An exposed glutamate gives this site its character. It sits on a strand between a proline and a histidine, and nearby are an aspartate, a cysteine and several loop prolines, so a binder meets negative charge and greasy surface side by side. The target is Prp, the ribosomal processing cysteine protease from Eubacteriales, and the chain used here may be only one domain of it. The binder is a nanobody. No binding has been measured for anything below: the structures and the effects of mutations are all computed.

Target sequence: MTRAVLFEDAAGRITGVSVKGHSGYAEEGSDIVCAGISTLLITIDQALCSLVGLSPIEHGGEDGFAEVLLPPGITDKQMAQAQLLFGALRIGFSAIAEQYPAYFRLTTRKVH

Starting nanobody: EVQLVESGGGLVQAGGSLRLSCVASGITLSGRGLAWYRQPPGNERDWVATIRGDITNYADSVKGRFTVSRDNAKNTLYLQMNSLEPEDTATYYCWDSRTEIWGQGTLVTVSS

Structure prediction before any mutation:
Amino acid sequence: MTRAVLFEDAAGRITGVSVKGHSGYAEEGSDIVCAGISTLLITIDQALCSLVGLSPIEHGGEDGFAEVLLPPGITDKQMAQAQLLFGALRIGFSAIAEQYPAYFRLTTRKVH
Amino acid sequence: EVQLVESGGGLVQAGGSLRLSCVASGITLSGRGLAWYRQPPGNERDWVATIRGDITNYADSVKGRFTVSRDNAKNTLYLQMNSLEPEDTATYYCWDSRTEIWGQGTLVTVSS
Repeated sequence: MTRAVLFEDAAGRITGVSVKGHSGYAEEGSDIVCAGISTLLITIDQALCSLVGLSPIEHGGEDGFAEVLLPPGITDKQMAQAQLLFGALRIGFSAIAEQYPAYFRLTTRKVH
Repeated sequence: EVQLVESGGGLVQAGGSLRLSCVASGITLSGRGLAWYRQPPGNERDWVATIRGDITNYADSVKGRFTVSRDNAKNTLYLQMNSLEPEDTATYYCWDSRTEIWGQGTLVTVSS
């Protein structure tokens, strides 16, 4: 089971995402659930850099754990752009969780 | 111990140039998301520039005047500042996205 958590601040803005565990759908290299999750996460991480101009805080990246957080001191424009990207991520992760509920779960957690 | 140490700040006339350096110890800068921030007197710390791999991004206020670069052999991040304006007066900080560590800062004062 892979578990993703979207982090939400007091204003309801998404400030990051954490993904932990392995889906267990198939063998490594043939696991389409894992591949879909990884592609979406990598795309959002790289889009935050290439399209928004951020240097995201990056934790993990191995052993079934990865975390991508918004860096400090970003502009209002960058925050708005990041919310669009995280909105797209939520849409993609929700679709995977709906189709593969035994292998992937998405939740949202408030952070302070 | 992990440290980032900025240098190269000083007093400069408007229209002048400065090159800031950020030397890292305890980490290797290659392959990391790195950024420059600045804190004008009496204000919050604002994003200036980001580098990750060969991708660079700049705040609108500095675009075309500032250039961020990295020398992996010297483990050093640079900020070349041209056409300096009094509004560029600030303490400049380098920041590493993986450790979230800040340097101590280097003061840049631009006089008219």

Numbers simply count along each chain shown, so they don't follow an antibody numbering scheme. The glutamate is Glu58, with Pro56, Ile57 and His59 around it. In the starting model, the binder's Arg52, in CDR2, forms salt bridges with target Asp45 and Glu58 and lies against Cys49. Its neighbors Thr50, Ile55 and Asn57 cover Gly53, Ser55, Cys49 and Ser50. From CDR3, Trp95 covers Ile57, Pro71 and Pro72, Ser97 meets Ser55, and Glu100 hydrogen-bonds to His59. Framework residues Tyr37, Trp47 and Trp102 reach Pro72, Gly73 and Gln78. Each trial mutates the working design, and its mutations are kept only if predicted binding improves.

Trial 1 combines T50Q, W95M and S97H. Under these mutations, the predicted affinity of the binder moves sharply downward, and the working design stays as it was. Thr50 had hydrogen-bonded to the backbone of Gly53, Trp95 had covered Ile57 and the two prolines, and Ser97 had touched Ser55. The model can't place the replacements reliably, so their new contacts are unknown. One likely factor is that methionine lacks tryptophan's broad aromatic face.

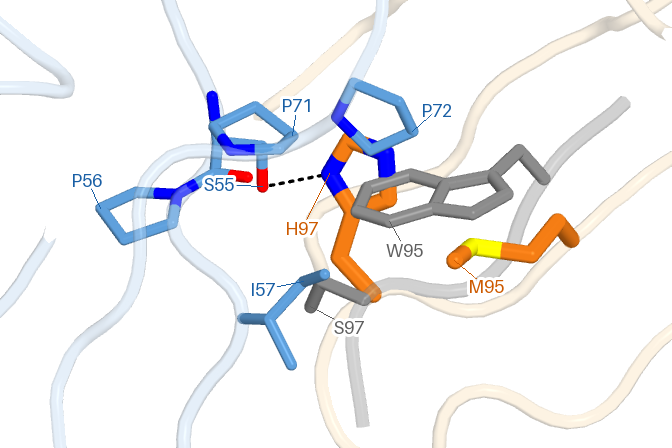
Close-up of S97H and W95M, with the old side chains in gray, the new ones in orange and target residues Ser55, Pro56, Ile57, Pro71 and Pro72 in blue. Only one of the repeated predictions is pictured each time, with dashes for its possible hydrogen bonds; some don't hold up in repeat predictions, and the text doesn't count them.

Trial 2 combines G33Y, R52V and S97T. Following these mutations, predicted binding to the target is greatly reduced, and none is kept. Gly33, in CDR1, had used its backbone to hydrogen-bond to Ser55, while Arg52 held Asp45 and Glu58. The variant's own interface can't be modelled with confidence. Valine has no charge to offer the two acids, which probably contributes, though three changes at once leave the blame shared.

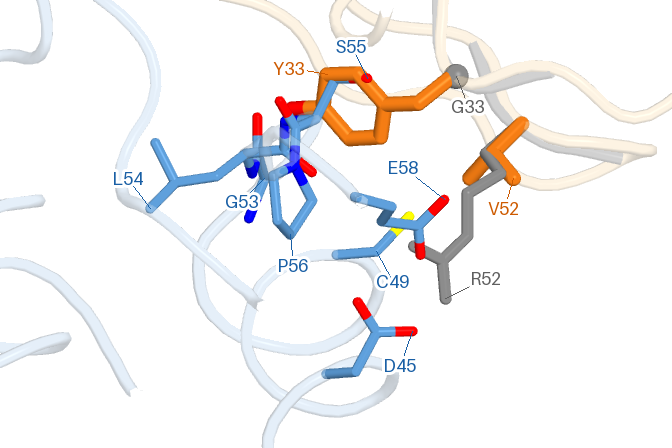
G33Y and R52V laid onto the earlier design's pose, near target residues Asp45, Cys49, Ser55 and Glu58.

Trial 3 pairs R52N with R98K. Together they leave the binder's predicted hold on the target much looser than the working design's, so both are dropped. Arg52 is the salt-bridging residue of CDR2, and Arg98, in CDR3, only grazes Glu58 and His59. Where their replacements settle is unclear. Asparagine is polar but uncharged, so it can't replace the salt bridges, whereas lysine at 98 at least keeps the positive charge.

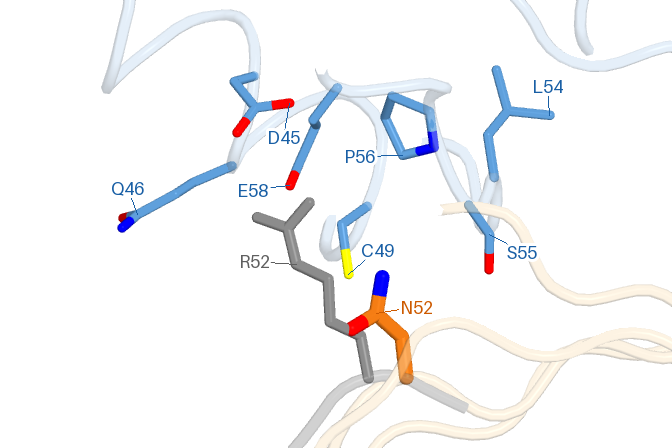
Close-up of R52N, with target residues Asp45, Cys49, Ser55 and Glu58 among those drawn.

Trial 4 pairs R52S with I55V. Relative to the working design, the two are predicted to be strongly detrimental to binding, and the arginine and isoleucine stay. Ile55, also in CDR2, had rested on Cys49 and Ser50, and valine is only a slightly smaller version of it. Serine is a far bigger departure from arginine, being short and neutral opposite Asp45 and Glu58. That makes position 52 the likelier culprit, but no dependable pose exists to confirm it.

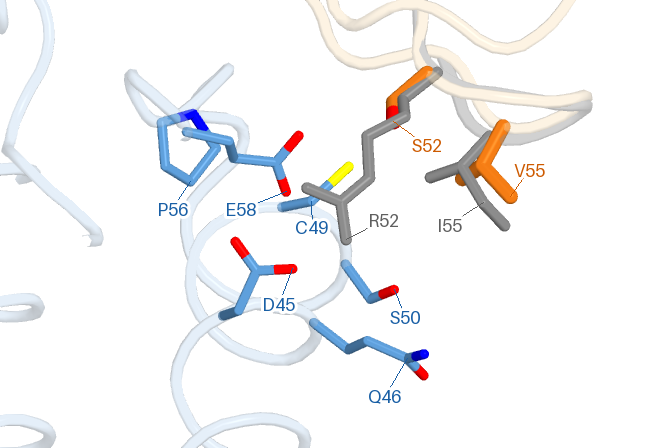
R52S and I55V laid onto the earlier design's pose, near target residues Asp45, Cys49, Ser50 and Glu58.

Trial 5 brings R52Q, I55L and N57Y, all in CDR2. In this variant the predicted affinity is far lower than the working design's, which therefore carries on unchanged. Asn57 had hydrogen-bonded through its side chain to the backbone of Cys49 and rested on Gly53. What Tyr57 does instead can't be read from the model. Glutamine is long and polar but has no charge, so the loss of the salt bridges again offers a plausible reason.

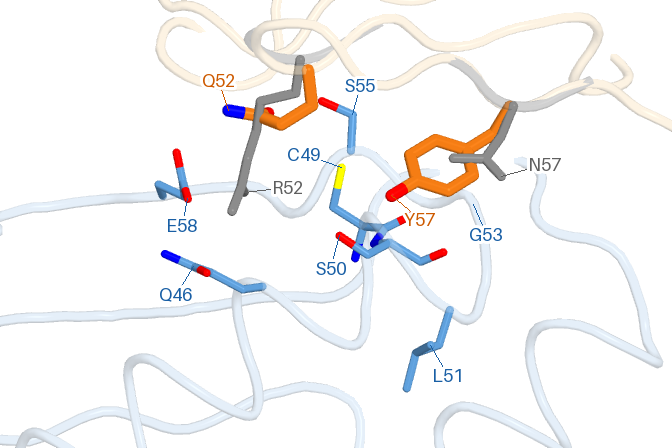
R52Q and N57Y laid onto the earlier design's pose, near target residues Cys49, Ser50, Gly53 and Glu58.

Trial 6 tests N57W, S97T and R98I. Under this set, predicted affinity moves steeply downward, and all three are discarded. Arg52 is untouched here, so its loss can't be the explanation. Trp57 replaces a small polar residue that had bonded to the backbone of Cys49, and its bulk may be hard to fit beside Gly53. The new contacts remain uncertain, and the other two mutations could matter just as much.

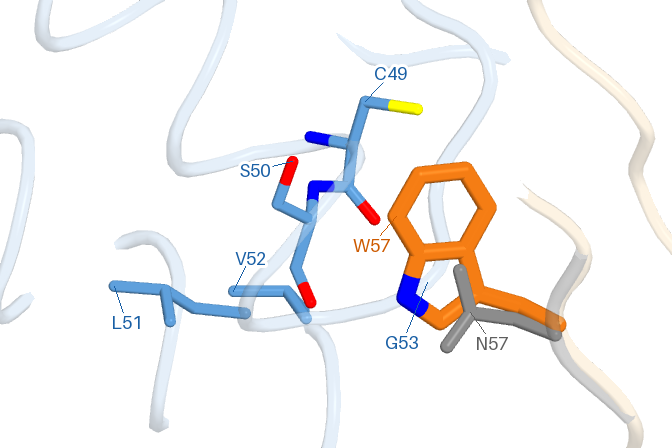
N57W laid onto the earlier design's pose, near target residues Cys49, Ser50 and Gly53.

Trial 7 tests R52F, S97Y and R98G. Following them, predicted binding is greatly reduced, and the working design doesn't change. Arg52's salt bridges, Ser97's contact with Ser55 and Arg98's light touch on Glu58 and His59 are all put at risk, with no trustworthy pose to show what survives. Two positive charges disappear from a binder facing Asp45 and Glu58, which is a reasonable, if unproven, cause.

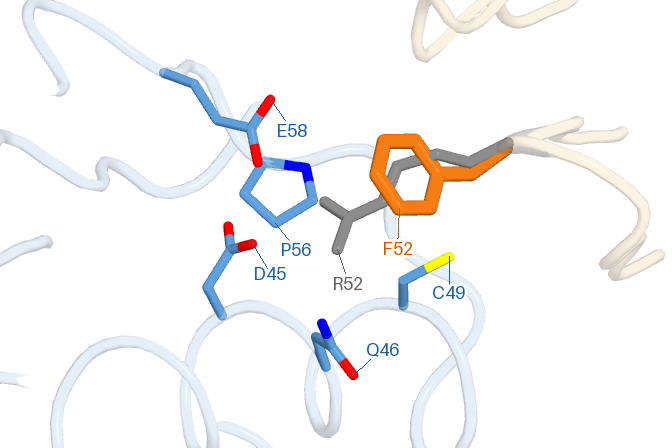
R52F laid onto the earlier design's pose, near target residues Asp45, Cys49 and Glu58.

Trial 8 pairs G33S with W95Y. The predicted grip on the target is much looser than with the working design, so neither is kept. Tyr95 is still aromatic, but it is smaller than the tryptophan that had covered Ile57, Pro71 and Pro72, and it probably shields less of that greasy patch. Ser33 adds a side chain where glycine had none. The model doesn't settle on a clear interface for the pair.

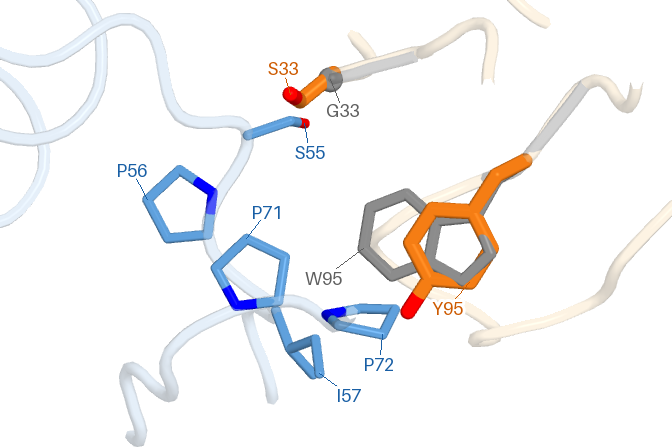
W95Y and G33S laid onto the earlier design's pose, near target residues Ser55, Ile57, Pro71 and Pro72.

Trial 9 combines I51F, N57G and S97N. Relative to the working design, the set is predicted to be beneficial for binding, by a clear margin, and all three are carried forward. Asn97 still touches Ser55, and now its side chain hydrogen-bonds to the backbone of Pro56 while its own backbone pairs with that of Glu58. Arg98 gains a salt bridge with Glu58, and Arg52 adds a hydrogen bond to the backbone of Asp45. There are costs: Gly57 gives up asparagine's contacts, and Gly33 loses its hydrogen bond to Ser55. Phe51 merely brushes Ser55. Asparagine's amide may explain part of the gain, but the three mutations aren't separated.

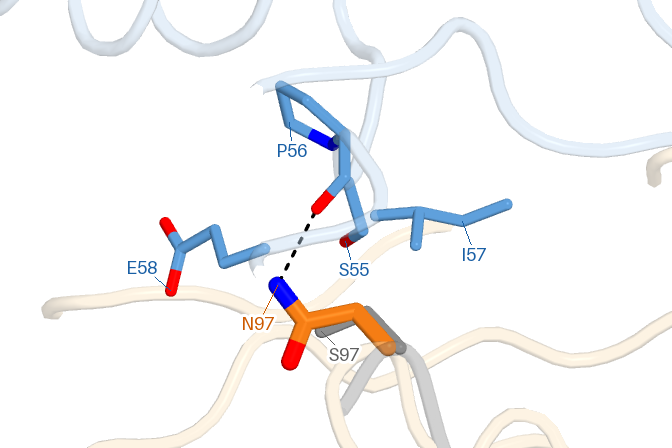
Close-up of S97N, with target residues Ser55, Pro56, Ile57 and Glu58.

Trial 10 combines L34S, I55W and N97Y. In this variant the predicted affinity is far lower than the working design's, and the changes are dropped. Leu34, in CDR1, had hydrogen-bonded to Ser55 through its backbone, Ile55 had covered Cys49 and Ser50, and Asn97 had linked to Pro56 and Glu58. Their replacements have no reliable placement. Tyrosine is much larger than asparagine and may not fit the same space, though Trp55 raises a similar worry.

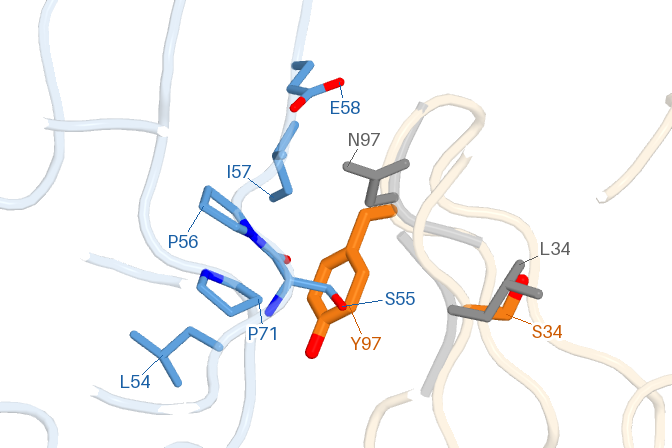
N97Y and L34S laid onto the earlier design's pose, near target residues Ser55, Pro56, Ile57 and Glu58.

Trial 11 pairs G33N with R52W. Under these mutations, predicted affinity moves sharply downward, and the working design holds its place. Gly33 now makes only slight contact with Ser55, so it has little to lose, whereas Arg52 bridges Asp45 and Glu58 and also bonds to the backbone of Asp45. Tryptophan brings plenty of surface but no positive charge, which probably hurts. The new arrangement itself is not resolved.

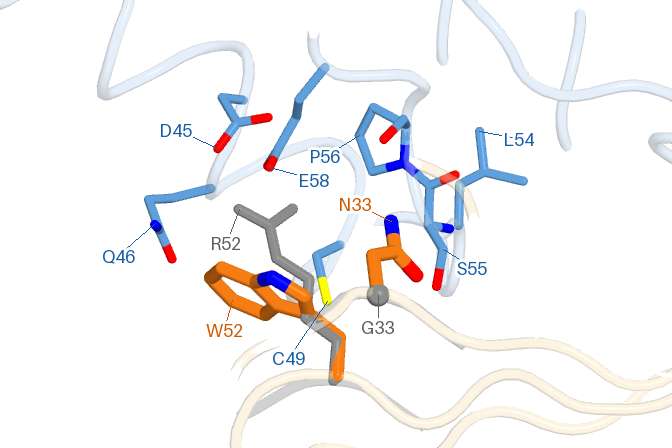
R52W and G33N laid onto the earlier design's pose, near target residues Asp45, Cys49, Ser55 and Glu58.

Trial 12 pairs L34N with I55H. Following them, predicted binding to the target is clearly enhanced, and both join the working design. His55 rests on Cys49 and Ser50, just as isoleucine did. Asn34 only skims Ser55, without the backbone hydrogen bond that Leu34 had made. On paper, then, the contacts don't account for the gain. Histidine's polarity may suit Ser50 better than a hydrocarbon side chain does, but that is a guess, and the two mutations arrive together.

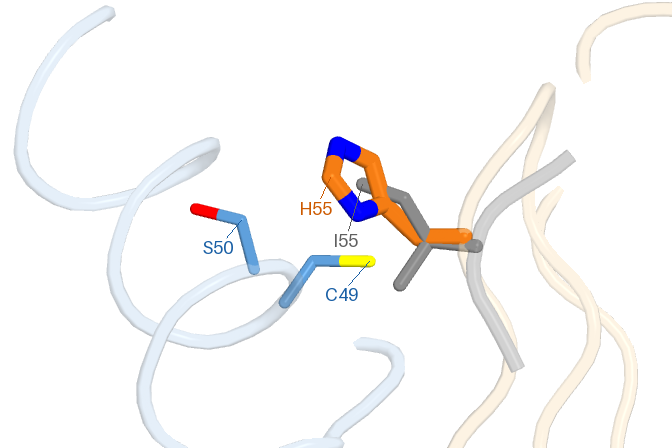
Close-up of I55H, with target residues Cys49 and Ser50.

Trial 13 combines N34I, G53R and D54S. They leave the predicted hold on the target much looser than the working design's, so none is kept. This time the model does place the new side chains, yet little seems to change: Ile34 skims Ser55 as Asn34 did, Arg53 lightly meets Gln46, and position 54 has no steady contact before or after. The contacts don't explain so large a predicted loss.

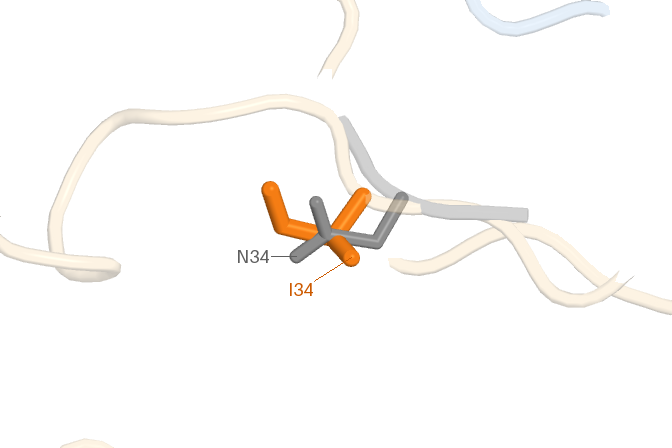
Close-up of N34I, with no target residue close enough to be drawn.

Trial 14 combines G57E, N97R and E100L. Relative to the working design, the trio is predicted to be strongly detrimental to binding, and it goes no further. Asn97 had by now also gained a side-chain hydrogen bond to Glu58, and Glu100, in CDR3, had touched Ile57 while bonding to His59. Leucine could still cover Ile57 but can't hydrogen-bond to His59, a likely part of the loss. No firm pose shows how Arg97 or Glu57 behaves.

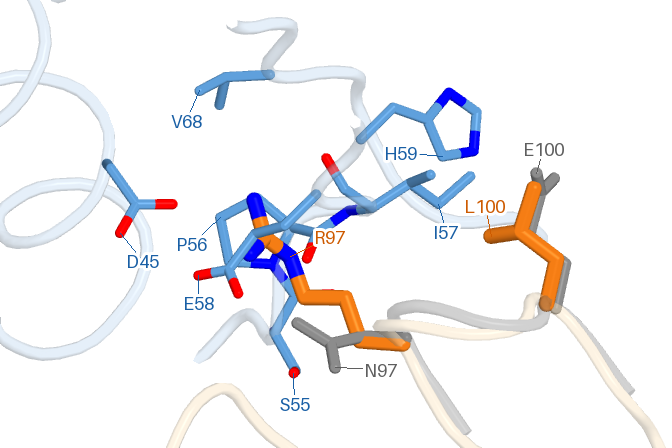
N97R and E100L laid onto the earlier design's pose, near target residues Ser55, Pro56, Glu58 and His59.

Trial 15 pairs G57A with N97F. In this variant the predicted affinity is far lower than the working design's, which remains in place. Gly57 had only grazed Gly53, and alanine adds very little to it. Phenylalanine is the larger change: it lacks the amide that had bonded to Glu58 and to the backbone of Pro56. That is the more probable cause, although the variant's contacts can't be confirmed.

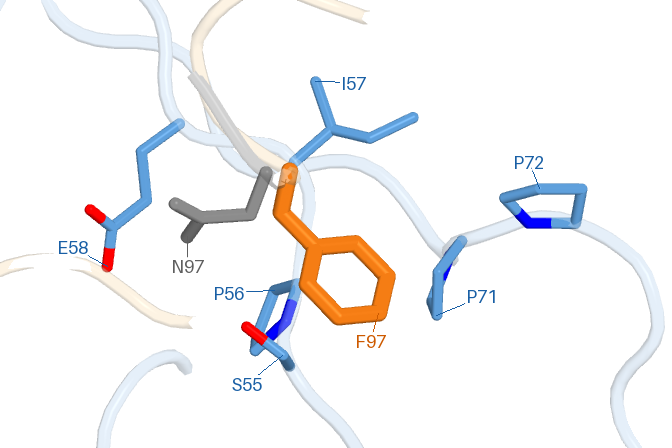
N97F laid onto the earlier design's pose, near target residues Ser55, Pro56, Ile57 and Glu58.

Trial 16 combines G33F, N97S and E100D. Under these mutations, predicted affinity moves steeply downward, and all are set aside. Asp100 keeps the negative charge of Glu100 but is shorter, so it may not reach His59 as well. Phe33 places a large ring where glycine had barely met Ser55, and Ser97 gives up the amide. Without a dependable model, the damage can't be divided among them.

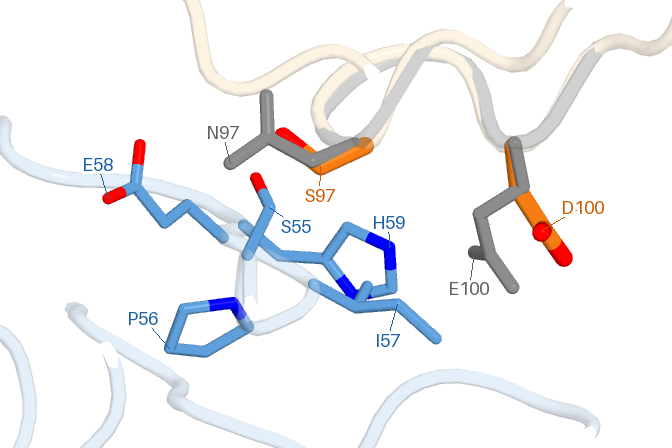
N97S and E100D laid onto the earlier design's pose, near target residues Ser55, Pro56, Glu58 and His59.

Trial 17 pairs T50I with E100I. Following them, predicted binding is greatly reduced, and Thr50 and Glu100 are retained. Thr50 had touched Gly53 and Ser55 and hydrogen-bonded to the backbone of Gly53, while Glu100 had bonded to His59. Isoleucine's side chain can make neither hydrogen bond, which fits the outcome. How the two isoleucines actually sit is left open.

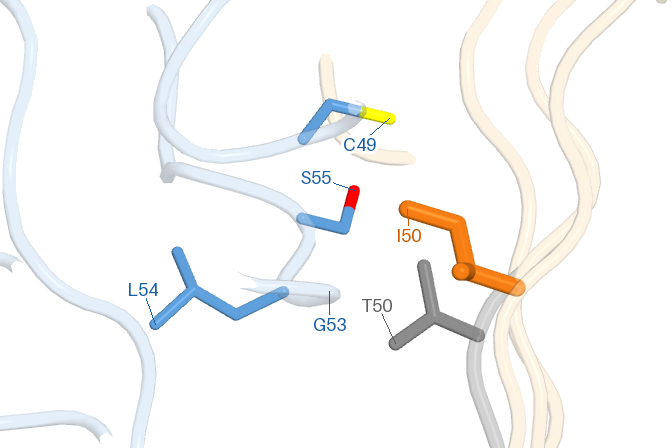
Close-up of T50I, with target residues Cys49, Gly53, Leu54 and Ser55.

Trial 18 combines G33S, H55Y and N97S. The predicted grip is much looser than the working design's, and the variant is rejected. His55 had rested on Cys49 and Ser50, and tyrosine is bulkier there. Ser97 is shorter than asparagine and has no amide, so it probably can't keep every bond to Pro56 and Glu58. The model gives no settled picture of any of the three.

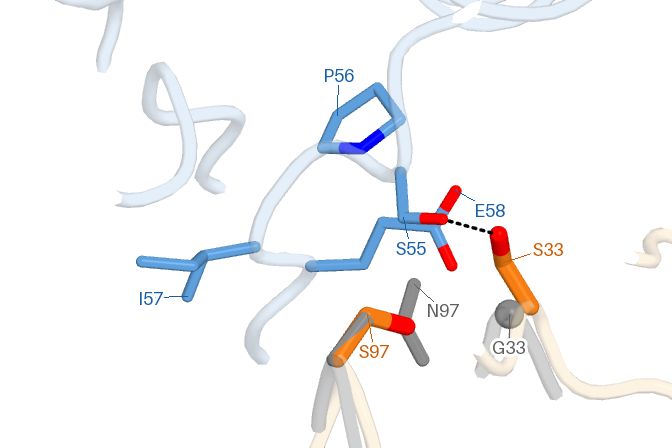
Close-up of N97S and G33S, with target residues Ser55, Pro56, Ile57 and Glu58.

Trial 19 pairs G57N with N97S, restoring the starting residues at both positions. Relative to the working design, the pair is predicted to be strongly detrimental to binding, so Gly57 and Asn97 stay. Here the new contacts are visible. Asn57 rests on Gly53, but Ser97 keeps only the backbone pairing with Glu58, losing Ser55 and both side-chain hydrogen bonds. Trp47 also loses its backbone hydrogen bond with Gly73. The missing amide is a likely cause, though the two positions change together.

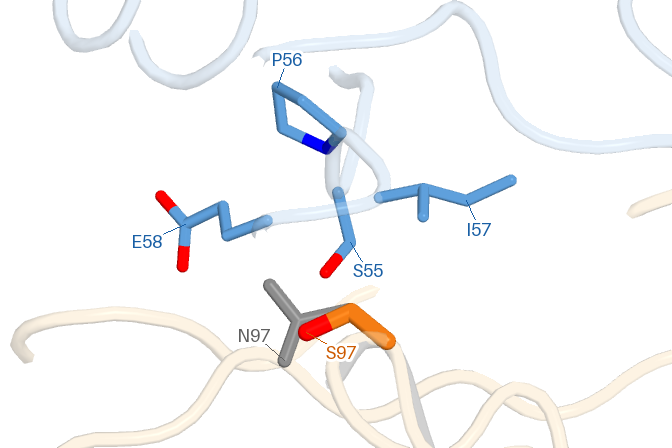
Close-up of N97S, with target residues Ser55, Pro56, Ile57 and Glu58.

The best design overall is therefore the one from Trial 12, which carries I51F, N57G, S97N, L34N and I55H. It is predicted to bind far better than the starting nanobody.

Final nanobody: EVQLVESGGGLVQAGGSLRLSCVASGITLSGRGNAWYRQPPGNERDWVATFRGDHTGYADSVKGRFTVSRDNAKNTLYLQMNSLEPEDTATYYCWDNRTEIWGQGTLVTVSS

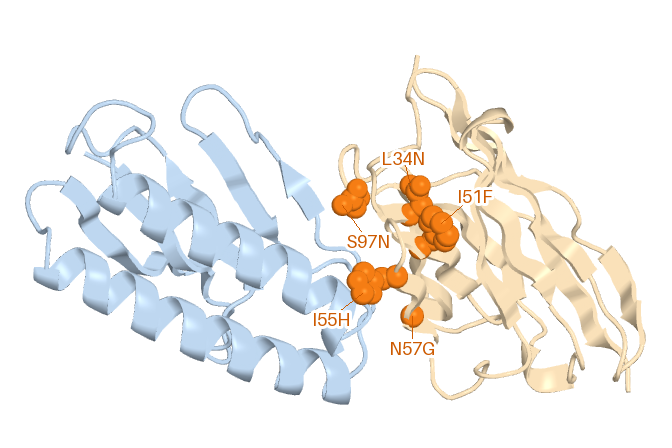
The whole final complex, with the target in pale blue, the binder in pale orange and the side chains that differ from the start as orange spheres.

What does this target want from a binder? Above all, the predictions favor positive charge facing Asp45 and Glu58. Arg52 supplies it, and all six replacements, whether small, polar or aromatic, come with large predicted losses, though always alongside other mutations. Arg98 adds a second salt bridge to Glu58 in the final model, and no variant that changes it does well.

Position 97 favors a compact side chain with an amide. Asparagine reaches Ser55, Pro56 and Glu58 together, while serine falls short and larger or charged residues fare badly in their combinations. At 95, a broad tryptophan suits the greasy patch of Ile57, Pro71 and Pro72 better than methionine or tyrosine appears to. Glu100 is best left as a glutamate that can bond to His59, and Thr50 as a small side chain that can bond to the backbone of Gly53.

Other positions call for more caution. Glycine at 33 looks safest, since every side chain tried there accompanies a large predicted loss. Glycine also seems to suit 57, while histidine at 55 and asparagine at 34 belong to the best design without a clear contact to explain them. Tyr37, Trp47 and Trp102 line the interface but are never mutated, so keeping them is prudent rather than proven. The things to avoid are neutral residues at 52, bulk at 97 and loss of the hydrogen-bonding groups at 50 and 100.